Side-chain changes in an antibody against a TolC family protein

The target is a TolC family protein from Gammaproteobacteria, possibly just one domain of it. Its site consists mostly of helical surface, with a short connecting loop.

Target sequence: ESSHRSVVQTVRSSFNNVNASISSINAYKQAVISAQSSLDEMEAGYQVGTRTIVDVLDATTTLYNAKRQLSDARYTYLINQLNIKSALGTLNQNDL

Starting antibody Fv: VH: QVQLQESGPGLVKPSQTLSLTCSFSGFSFNNDFERLGWIRQPSGKGLEWLAYISPRGYTFYNPSLKSRLTISKDTSKNQVSLKITSVTAADTAVYFCARAYEGYADYWGQGTLVTVSS VL: DIQMTQSTSSLSASVGDRVTITCRASQRIDNILAWYQQKPGKAVKLLIYYASNLQSGVPSRFSGSGSGTDYTLTISSLQQEDFATYFCQQGYSLPLTFGQGTKLEIK

A model of the two together, with the target as the first chain:
């Protein structure tokens, strides 16, 4: 009974973590899109002499960080998927 | 390890188009901090930047030569190419391929001599 | 265009000497300056980036300093393999521009 309740709480927590990680992926996808647009603008300005390399490097760093955050969010999602499968496997065993 | 190798015609006649190719290895050219391009050096003279291209395809040209220059890339072949139209004797130089990272050229090829002569 | 001036075109020194090569920009370049070494028959080699950062694999006897418009490359104890031509380059604004070069000769 106590062991079964703990597994059920773990399953619920795992579903919540998956939902949170989906939200994070979507937020970081939008951050990558925005950072890419900013870099394109800075590169265009650099081409025509209205921006310096500092502007391009700043925008490039922002894009790099957004891409890294998206990659981390996708990894977290994969881990959360595995945790939910493990929790479901444990729950099925306790039902036997 | 980064490697850059220039290939060019050696001799080109005036008014013709000079075509150069740089084959690169040791990196994928997908880092937004990277650029690839061309710098030349006439005999006994200083270095002159010609053009860079970014992984996303942005091109950057020396304005003094911009009307005659075309830089392009073929990432499936790991190549960057430069064309210079309407060449004259002033275009005789050693041509270097270079990779820029964060605003400085951290790797250079050995250079290839191109002579413009009748 | 930003002009880069290396006022000394040729410099003679002996092994063991401390050598300083100077470079002046026609306007402020926010330390976006590199130093290169060129030897005949060899690829050009980056020595210093962002005015003072030593590139990986470059001997510690090389150093860079300066700010604003005035920059220097220093070789603290000149070695036989250091005779070459040295160029500065700004990356702050296009077109990218180089100094005329300083040829270092062993006396």
């Amino acid at each position: 009974e106590s062991s079964h309740r703990s597994v059920v709480q773990t399953v619920r927590s795992s579903f919540n973590n998956v939902n949170a990680s989906i939200s994070s992926i979507n937020a970081y996808k939008q951050a990558v899109i925005s950072a890419q647009s900013s870099l394109d603008e800075m590169e265009a300005g650099y081409q025509v002499g209205t921006r310096t390399i500092v502007d391009v490097l700043d925008a490039t760093t922002t894009l790099y960080n957004a891409k890294r955050q998206l990659s981390d969010a996708r990894y977290t999602y994969l881990i959360n998927q595995l945790n939910i499968k493990s929790a479901l496997g444990t729950l099925n065993q306790n039902d036997l | 390890q980064v490697q850059l190798q220039e290939s060019g015609p050696g001799l080109v006649k005036p008014s013709q188009t000079l075509s150069l190719t740089c084959s690169f290895s040791g990196f994928s050219f997908n880092n937004d901090f990277e650029r690839l391009g061309w710098i030349r050096q006439p005999s006994g003279k200083g270095l002159e930047w010609l053009a860079y291209i970014s992984p996303r395809g942005y091109t950057f040209y020396n304005p003094s030569l911009k009307s005659r220059l075309t830089i392009s890339k073929d990432t499936s072949k790991n190549q960057v190419s430069l064309k210079i139209t309407s060449v004259t004797a002033a275009d005789t130089a050693v041509y270097f391929c270079a990779r820029a990272y964060e605003g400085y050229a951290d790797y250079w090829g050995q250079g290839t001599l191109v002579t413009v002569s009748s | 265009d930003i002009q880069m001036t290396q006022s000394t075109s040729s410099l003679s020194a002996s092994v063991g000497d401390r050598v300083t090569i100077t470079c002046r920009a026609s306007q402020r370049i926010d330390n976006i300056l590199a130093w290169y070494q060129q030897k005949p028959g060899k690829a050009v080699k980056l020595l210093i980036y962002y005015a003072s950062n030593l590139q990986s694999g470059v001997p510690s006897r090389f150093s860079g300093s300066g700010s604003g418009t005035d920059y220097t490359l220093t070789i603290s104890s000149l070695q036989q393999e250091d005779f070459a031509t040295y160029f500065c380059q700004q990356g702050y604004s296009l077109p990218l521009t180089f100094g005329q070069g300083t040829k270092l000769e062993i006396k």

All structures and outcomes described here are computed predictions that have not been verified by measurement. Antibody residues are marked HC (heavy chain) or LC (light chain) and numbered sequentially along each chain; unmarked residues are the target's. Each variant was built on and compared with the incumbent, the best design so far.

Predicted binding after HC Phe33→Asn/Tyr58→Lys was about unchanged, and the starting design remained the incumbent. HC Phe33 had rested against Leu57, Thr60, Thr61 and Tyr64, whereas asparagine only grazed Thr60. The lysine still lay against Glu43 but lacked the tyrosine's hydrogen bond to Asp40. Other contacts came and went, and a new salt bridge from HC Arg56 to Glu43 may have helped offset the losses.

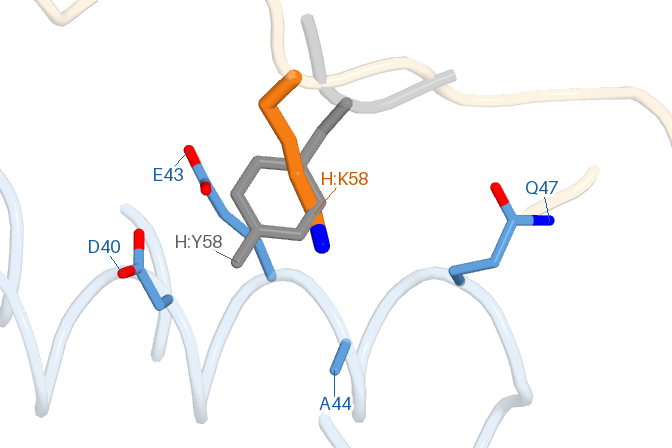
HC Tyr58→Lys near Asp40 and Glu43, with the old side chain gray, the new one orange and target residues blue. Each close-up shows one of several predicted models, with close polar atoms joined by dashes; a bond that most other predictions lack is treated as absent in the text.

LC Gly91→Ser probably made a better binder, according to the model, and this variant became the incumbent. Both residues made a backbone hydrogen bond to Tyr46, so the contacts did not explain the gain. Serine is less flexible than glycine and may have steadied CDR-L3.

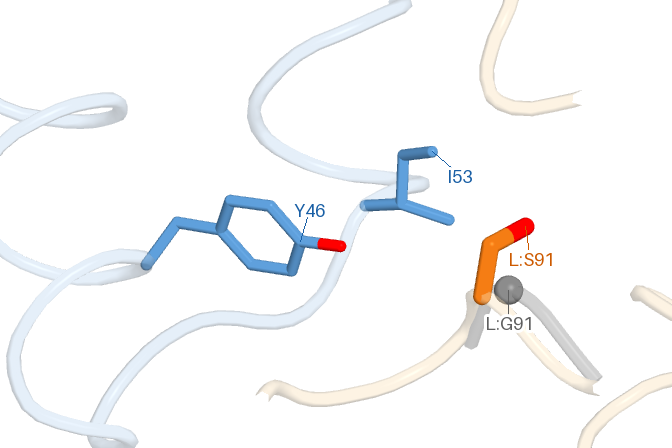
LC Gly91→Ser beside Tyr46 and Ile53.

Once HC Glu102→Arg/LC Leu94→Met was in the sequence, predicted affinity was higher, and both changes were kept. Arginine leaned on Leu57 as glutamate had, and methionine took over leucine's contact with Tyr46. The reversed charge in CDR-H3 or methionine's more adaptable shape could have helped, but neither was tested alone.

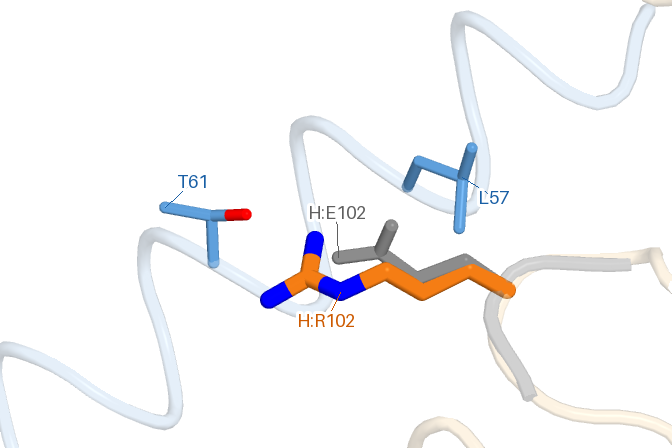
HC Glu102→Arg beside Leu57 and Thr61.

Modelled binding after HC Asp32→Ser/Phe33→Gly was greatly reduced, and the pair was dropped. Serine gave up the aspartate's salt bridge to Lys67 and most of its contact with Leu39. Glycine left nothing where the ring had covered Leu57, Thr60 and Thr61. Losing a charge pair and a broad nonpolar contact together probably left CDR-H1 with little hold.

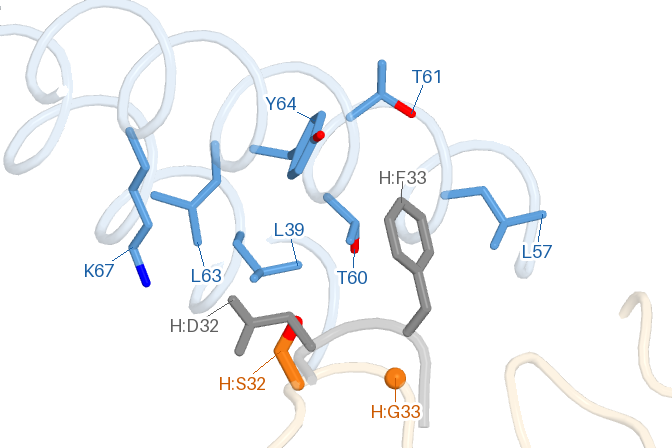
HC Asp32→Ser/Phe33→Gly with Leu39, Leu57, Thr60, Thr61 and Lys67.

HC Asn31→Lys/Phe60→Tyr was predicted to make a far worse binder and was set aside. HC Asn31 had made no lasting contact, while HC Phe60 had sat against Tyr46 and Gln47. The variant could not be placed reliably on the target, so a poor fit for the added hydroxyl was only one possible cause.

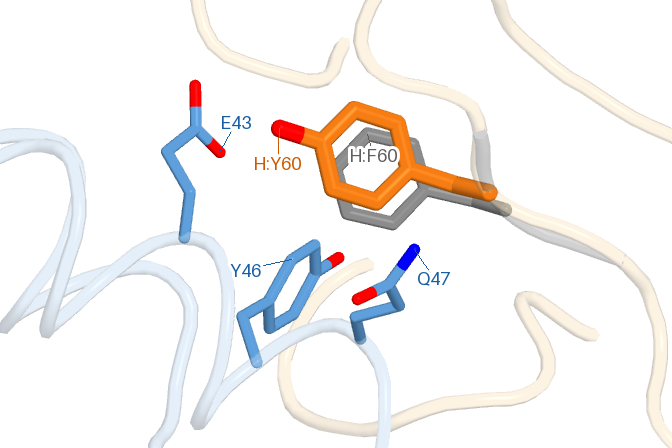
HC Phe60→Tyr laid onto the incumbent's pose, near Tyr46 and Gln47.

With LC Ser91→Tyr in place, expected affinity was lower, so serine stayed. Tyrosine reached Ile53, but the backbone hydrogen bond to Tyr46 disappeared and neighboring LC Tyr92 lost touch with Val54. The ring was probably too bulky to fit without shifting the loop.

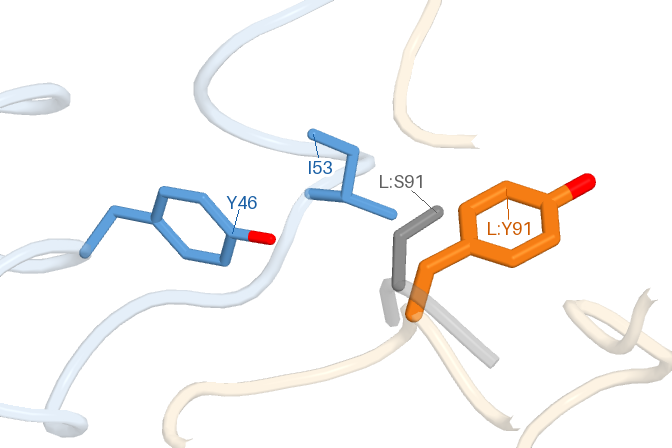
LC Ser91→Tyr beside Tyr46 and Ile53.

Computed binding after HC Tyr58→Thr/LC Ser93→Tyr improved, making this variant the incumbent. HC Tyr58 had hydrogen-bonded to the Asp40 backbone and touched Asp40, Glu43 and Ala44. The shorter threonine touched and hydrogen-bonded to Glu43, which also gained a salt bridge from HC Arg56. LC Ser93 had only brushed Tyr46 and Thr52, whereas tyrosine lay against Arg51 and Thr52. Either the polar network around Glu43 or fuller coverage of the target's loop could account for the gain.

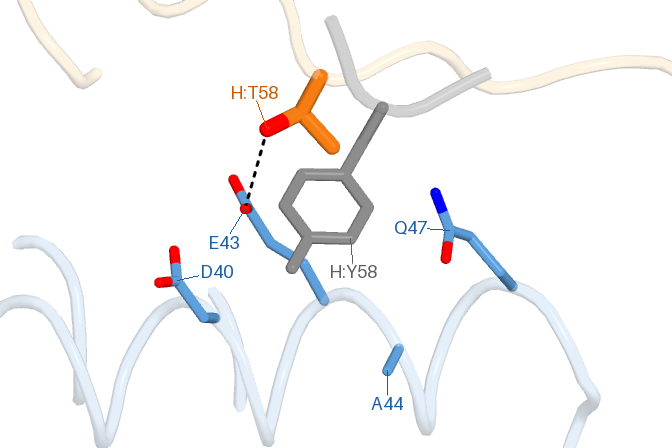
HC Tyr58→Thr with Asp40, Glu43 and Ala44.

HC Phe33→Ser/LC Tyr93→Asp gave a much poorer predicted binder and was discarded. It removed one ring from the helix bearing Leu57 and Tyr64, and another from Arg51 and Thr52. Small polar replacements plausibly covered too little surface, but no dependable pose emerged to show their contacts.

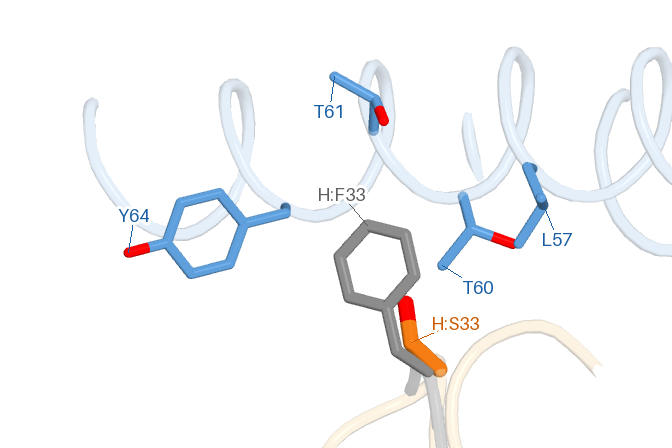
HC Phe33→Ser laid onto the incumbent's pose, near Leu57, Thr60, Thr61 and Tyr64.

Once LC Tyr93→Lys/Met94→Gly was introduced, predicted affinity was about level, and the incumbent stood. Lysine kept the Thr52 contact and traded Arg51 for Gly49, hydrogen-bonding to its backbone. Glycine replaced methionine's contacts at Tyr46 and Gln47 with a hydrogen bond between its backbone and that of Tyr46. These bonds may have balanced the lost packing.

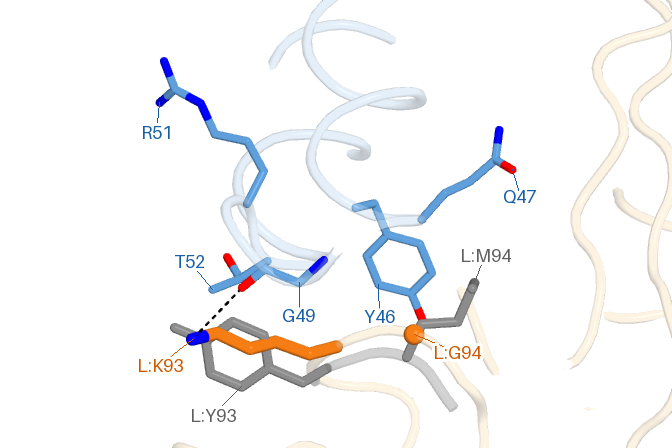
LC Tyr93→Lys/Met94→Gly with Tyr46, Gly49, Arg51 and Thr52.

Modelled binding after HC Asp32→Ser/Thr58→Asn was roughly unchanged, and neither change was kept. Asparagine preserved threonine's hydrogen bond to Glu43. The salt bridges from HC Asp32 to Lys67 and from HC Arg56 to Glu43 both vanished, suggesting that neither was essential.

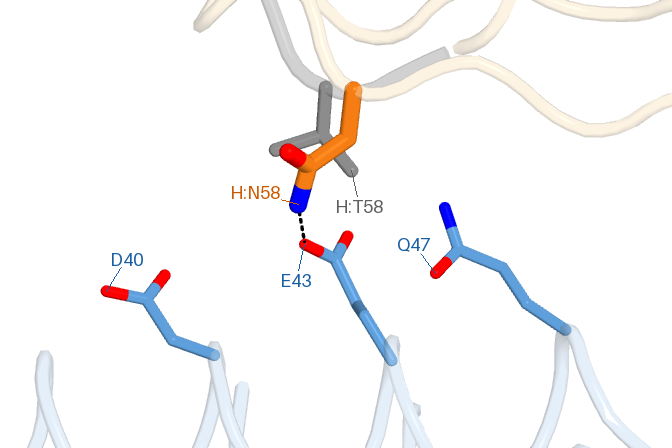
HC Thr58→Asn with Asp40, Glu43 and Gln47.

HC Arg35→Pro/LC Ser91→Asn was computed to make a worse binder and was rejected. Proline abolished the arginine's salt bridge to Glu43, while asparagine replaced serine's backbone hydrogen bond with another hydrogen bond to Tyr46. HC Asp32 also parted from Lys67. Proline may have distorted CDR-H1, although the asparagine could share the blame.

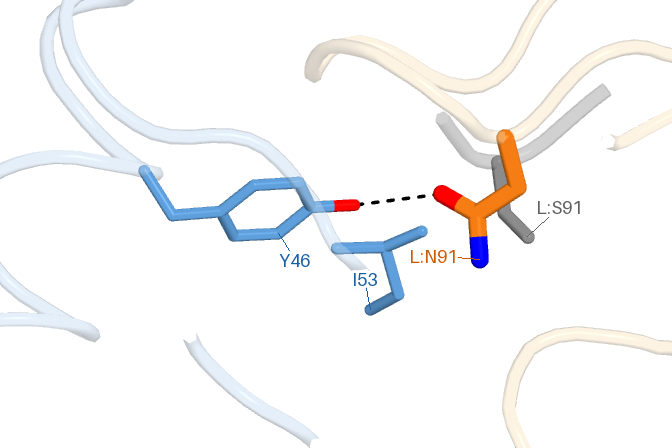
LC Ser91→Asn beside Tyr46 and Ile53.

With HC Arg56→Leu in place, expected affinity was about the same, and arginine was retained. It had touched Gln36 and formed salt bridges with Asp40 and Glu43, whereas leucine merely skimmed Gln36. Pairing charges means stripping water from them, a cost that may have cancelled the benefit here.

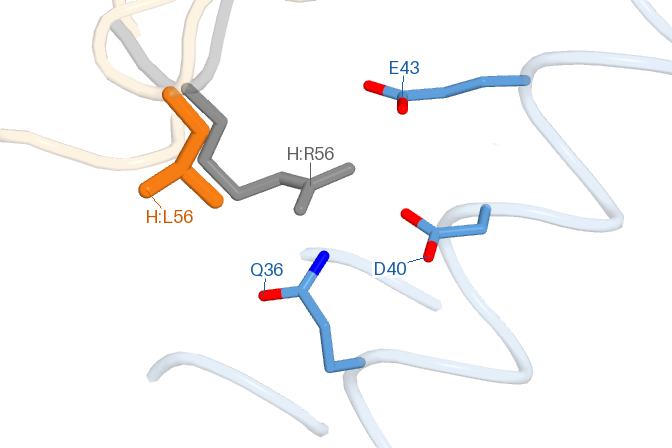
HC Arg56→Leu with Gln36, Asp40 and Glu43.

Predicted binding after HC Gly103→His/LC Tyr92→Phe was essentially unchanged, leaving the incumbent in place. Histidine met Tyr46 and Ile53, where glycine had scarcely reached Ile53. Phenylalanine preserved the tyrosine's contacts with Thr52 and Val54 and its backbone hydrogen bond to Ile53, so the hydroxyl seemed dispensable.

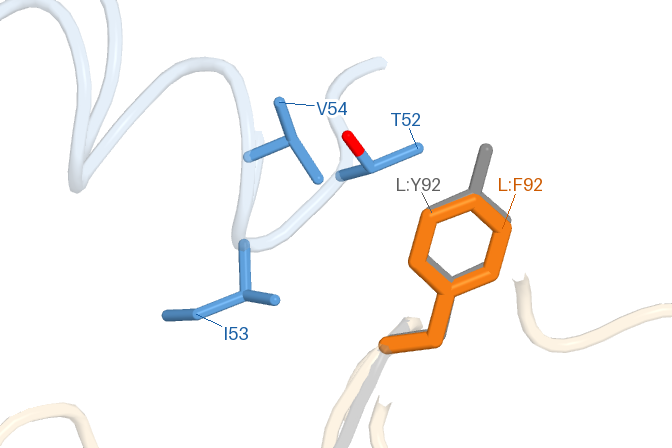
LC Tyr92→Phe with Thr52, Ile53 and Val54.

HC Phe33→Arg/Gly103→Tyr yielded a far weaker binder in the model and was not carried forward. Arginine exchanged the ring's broad contact for a hydrogen bond to Thr61, while tyrosine reached Tyr46 and Ile53, as histidine had. A charge on a largely nonpolar patch may have been costly, though crowding by the tyrosine was also possible.

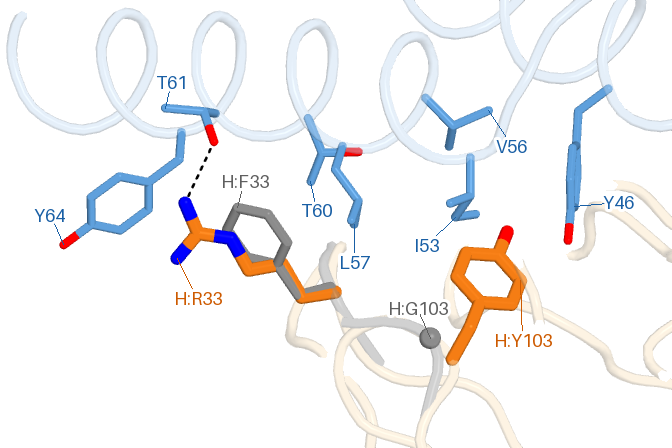
HC Phe33→Arg/Gly103→Tyr with Tyr46, Ile53, Leu57, Thr61 and Tyr64.

Once HC Arg35→Leu/LC Leu96→Ile was in the sequence, computed affinity was about the same, and the incumbent stayed. Isoleucine grazed Tyr46 as its predecessor had. HC Leu35 could not bridge to Glu43, which suggested that the loss of this bridge did not by itself explain the proline variant's result.

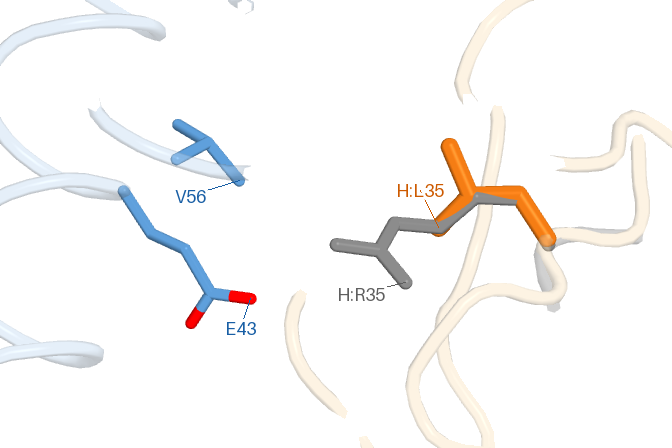
HC Arg35→Leu with Glu43 and Val56.

The best design overall carried HC Tyr58→Thr/Glu102→Arg and LC Gly91→Ser/Ser93→Tyr/Leu94→Met. It was predicted to bind far better than the start, with moderate confidence in its modelled interface.

Final sequence: VH: QVQLQESGPGLVKPSQTLSLTCSFSGFSFNNDFERLGWIRQPSGKGLEWLAYISPRGTTFYNPSLKSRLTISKDTSKNQVSLKITSVTAADTAVYFCARAYRGYADYWGQGTLVTVSS VL: DIQMTQSTSSLSASVGDRVTITCRASQRIDNILAWYQQKPGKAVKLLIYYASNLQSGVPSRFSGSGSGTDYTLTISSLQQEDFATYFCQQSYYMPLTFGQGTKLEIK

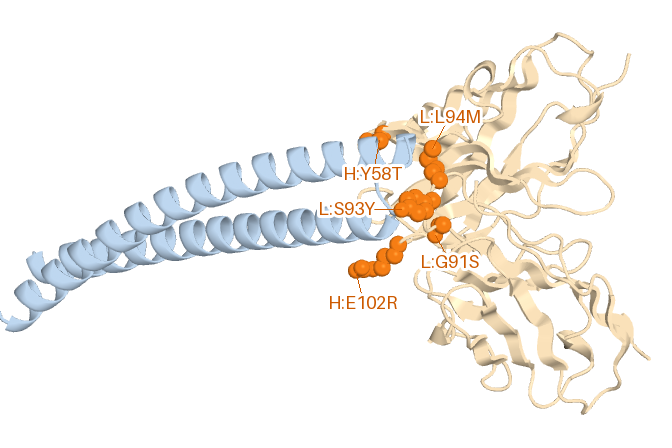
The final complex, with the target pale blue, the antibody pale orange and side chains that differ from the start as orange spheres.

On the target's helices, the predictions favored phenylalanine at HC 33 against Leu57, Thr60, Thr61 and Tyr64, phenylalanine at HC 60 against Tyr46 and Gln47, and a short hydrogen-bonding side chain at HC 58 facing Glu43. Around the target's loop, they favored a small serine at LC 91 and an aromatic ring at LC 92. HC Arg102, LC Tyr93 and LC Met94 were favored too, though, like HC Thr58, only as members of pairs. The salt bridges from HC 32, 35 and 56 each appeared replaceable.

The predictions argued against a bulky ring at LC 91. Less directly, because other changes accompanied them, they also disfavored proline at HC 35, tyrosine at HC 60, and glycine, serine or arginine at HC 33, where asparagine was nevertheless tolerated in one pairing.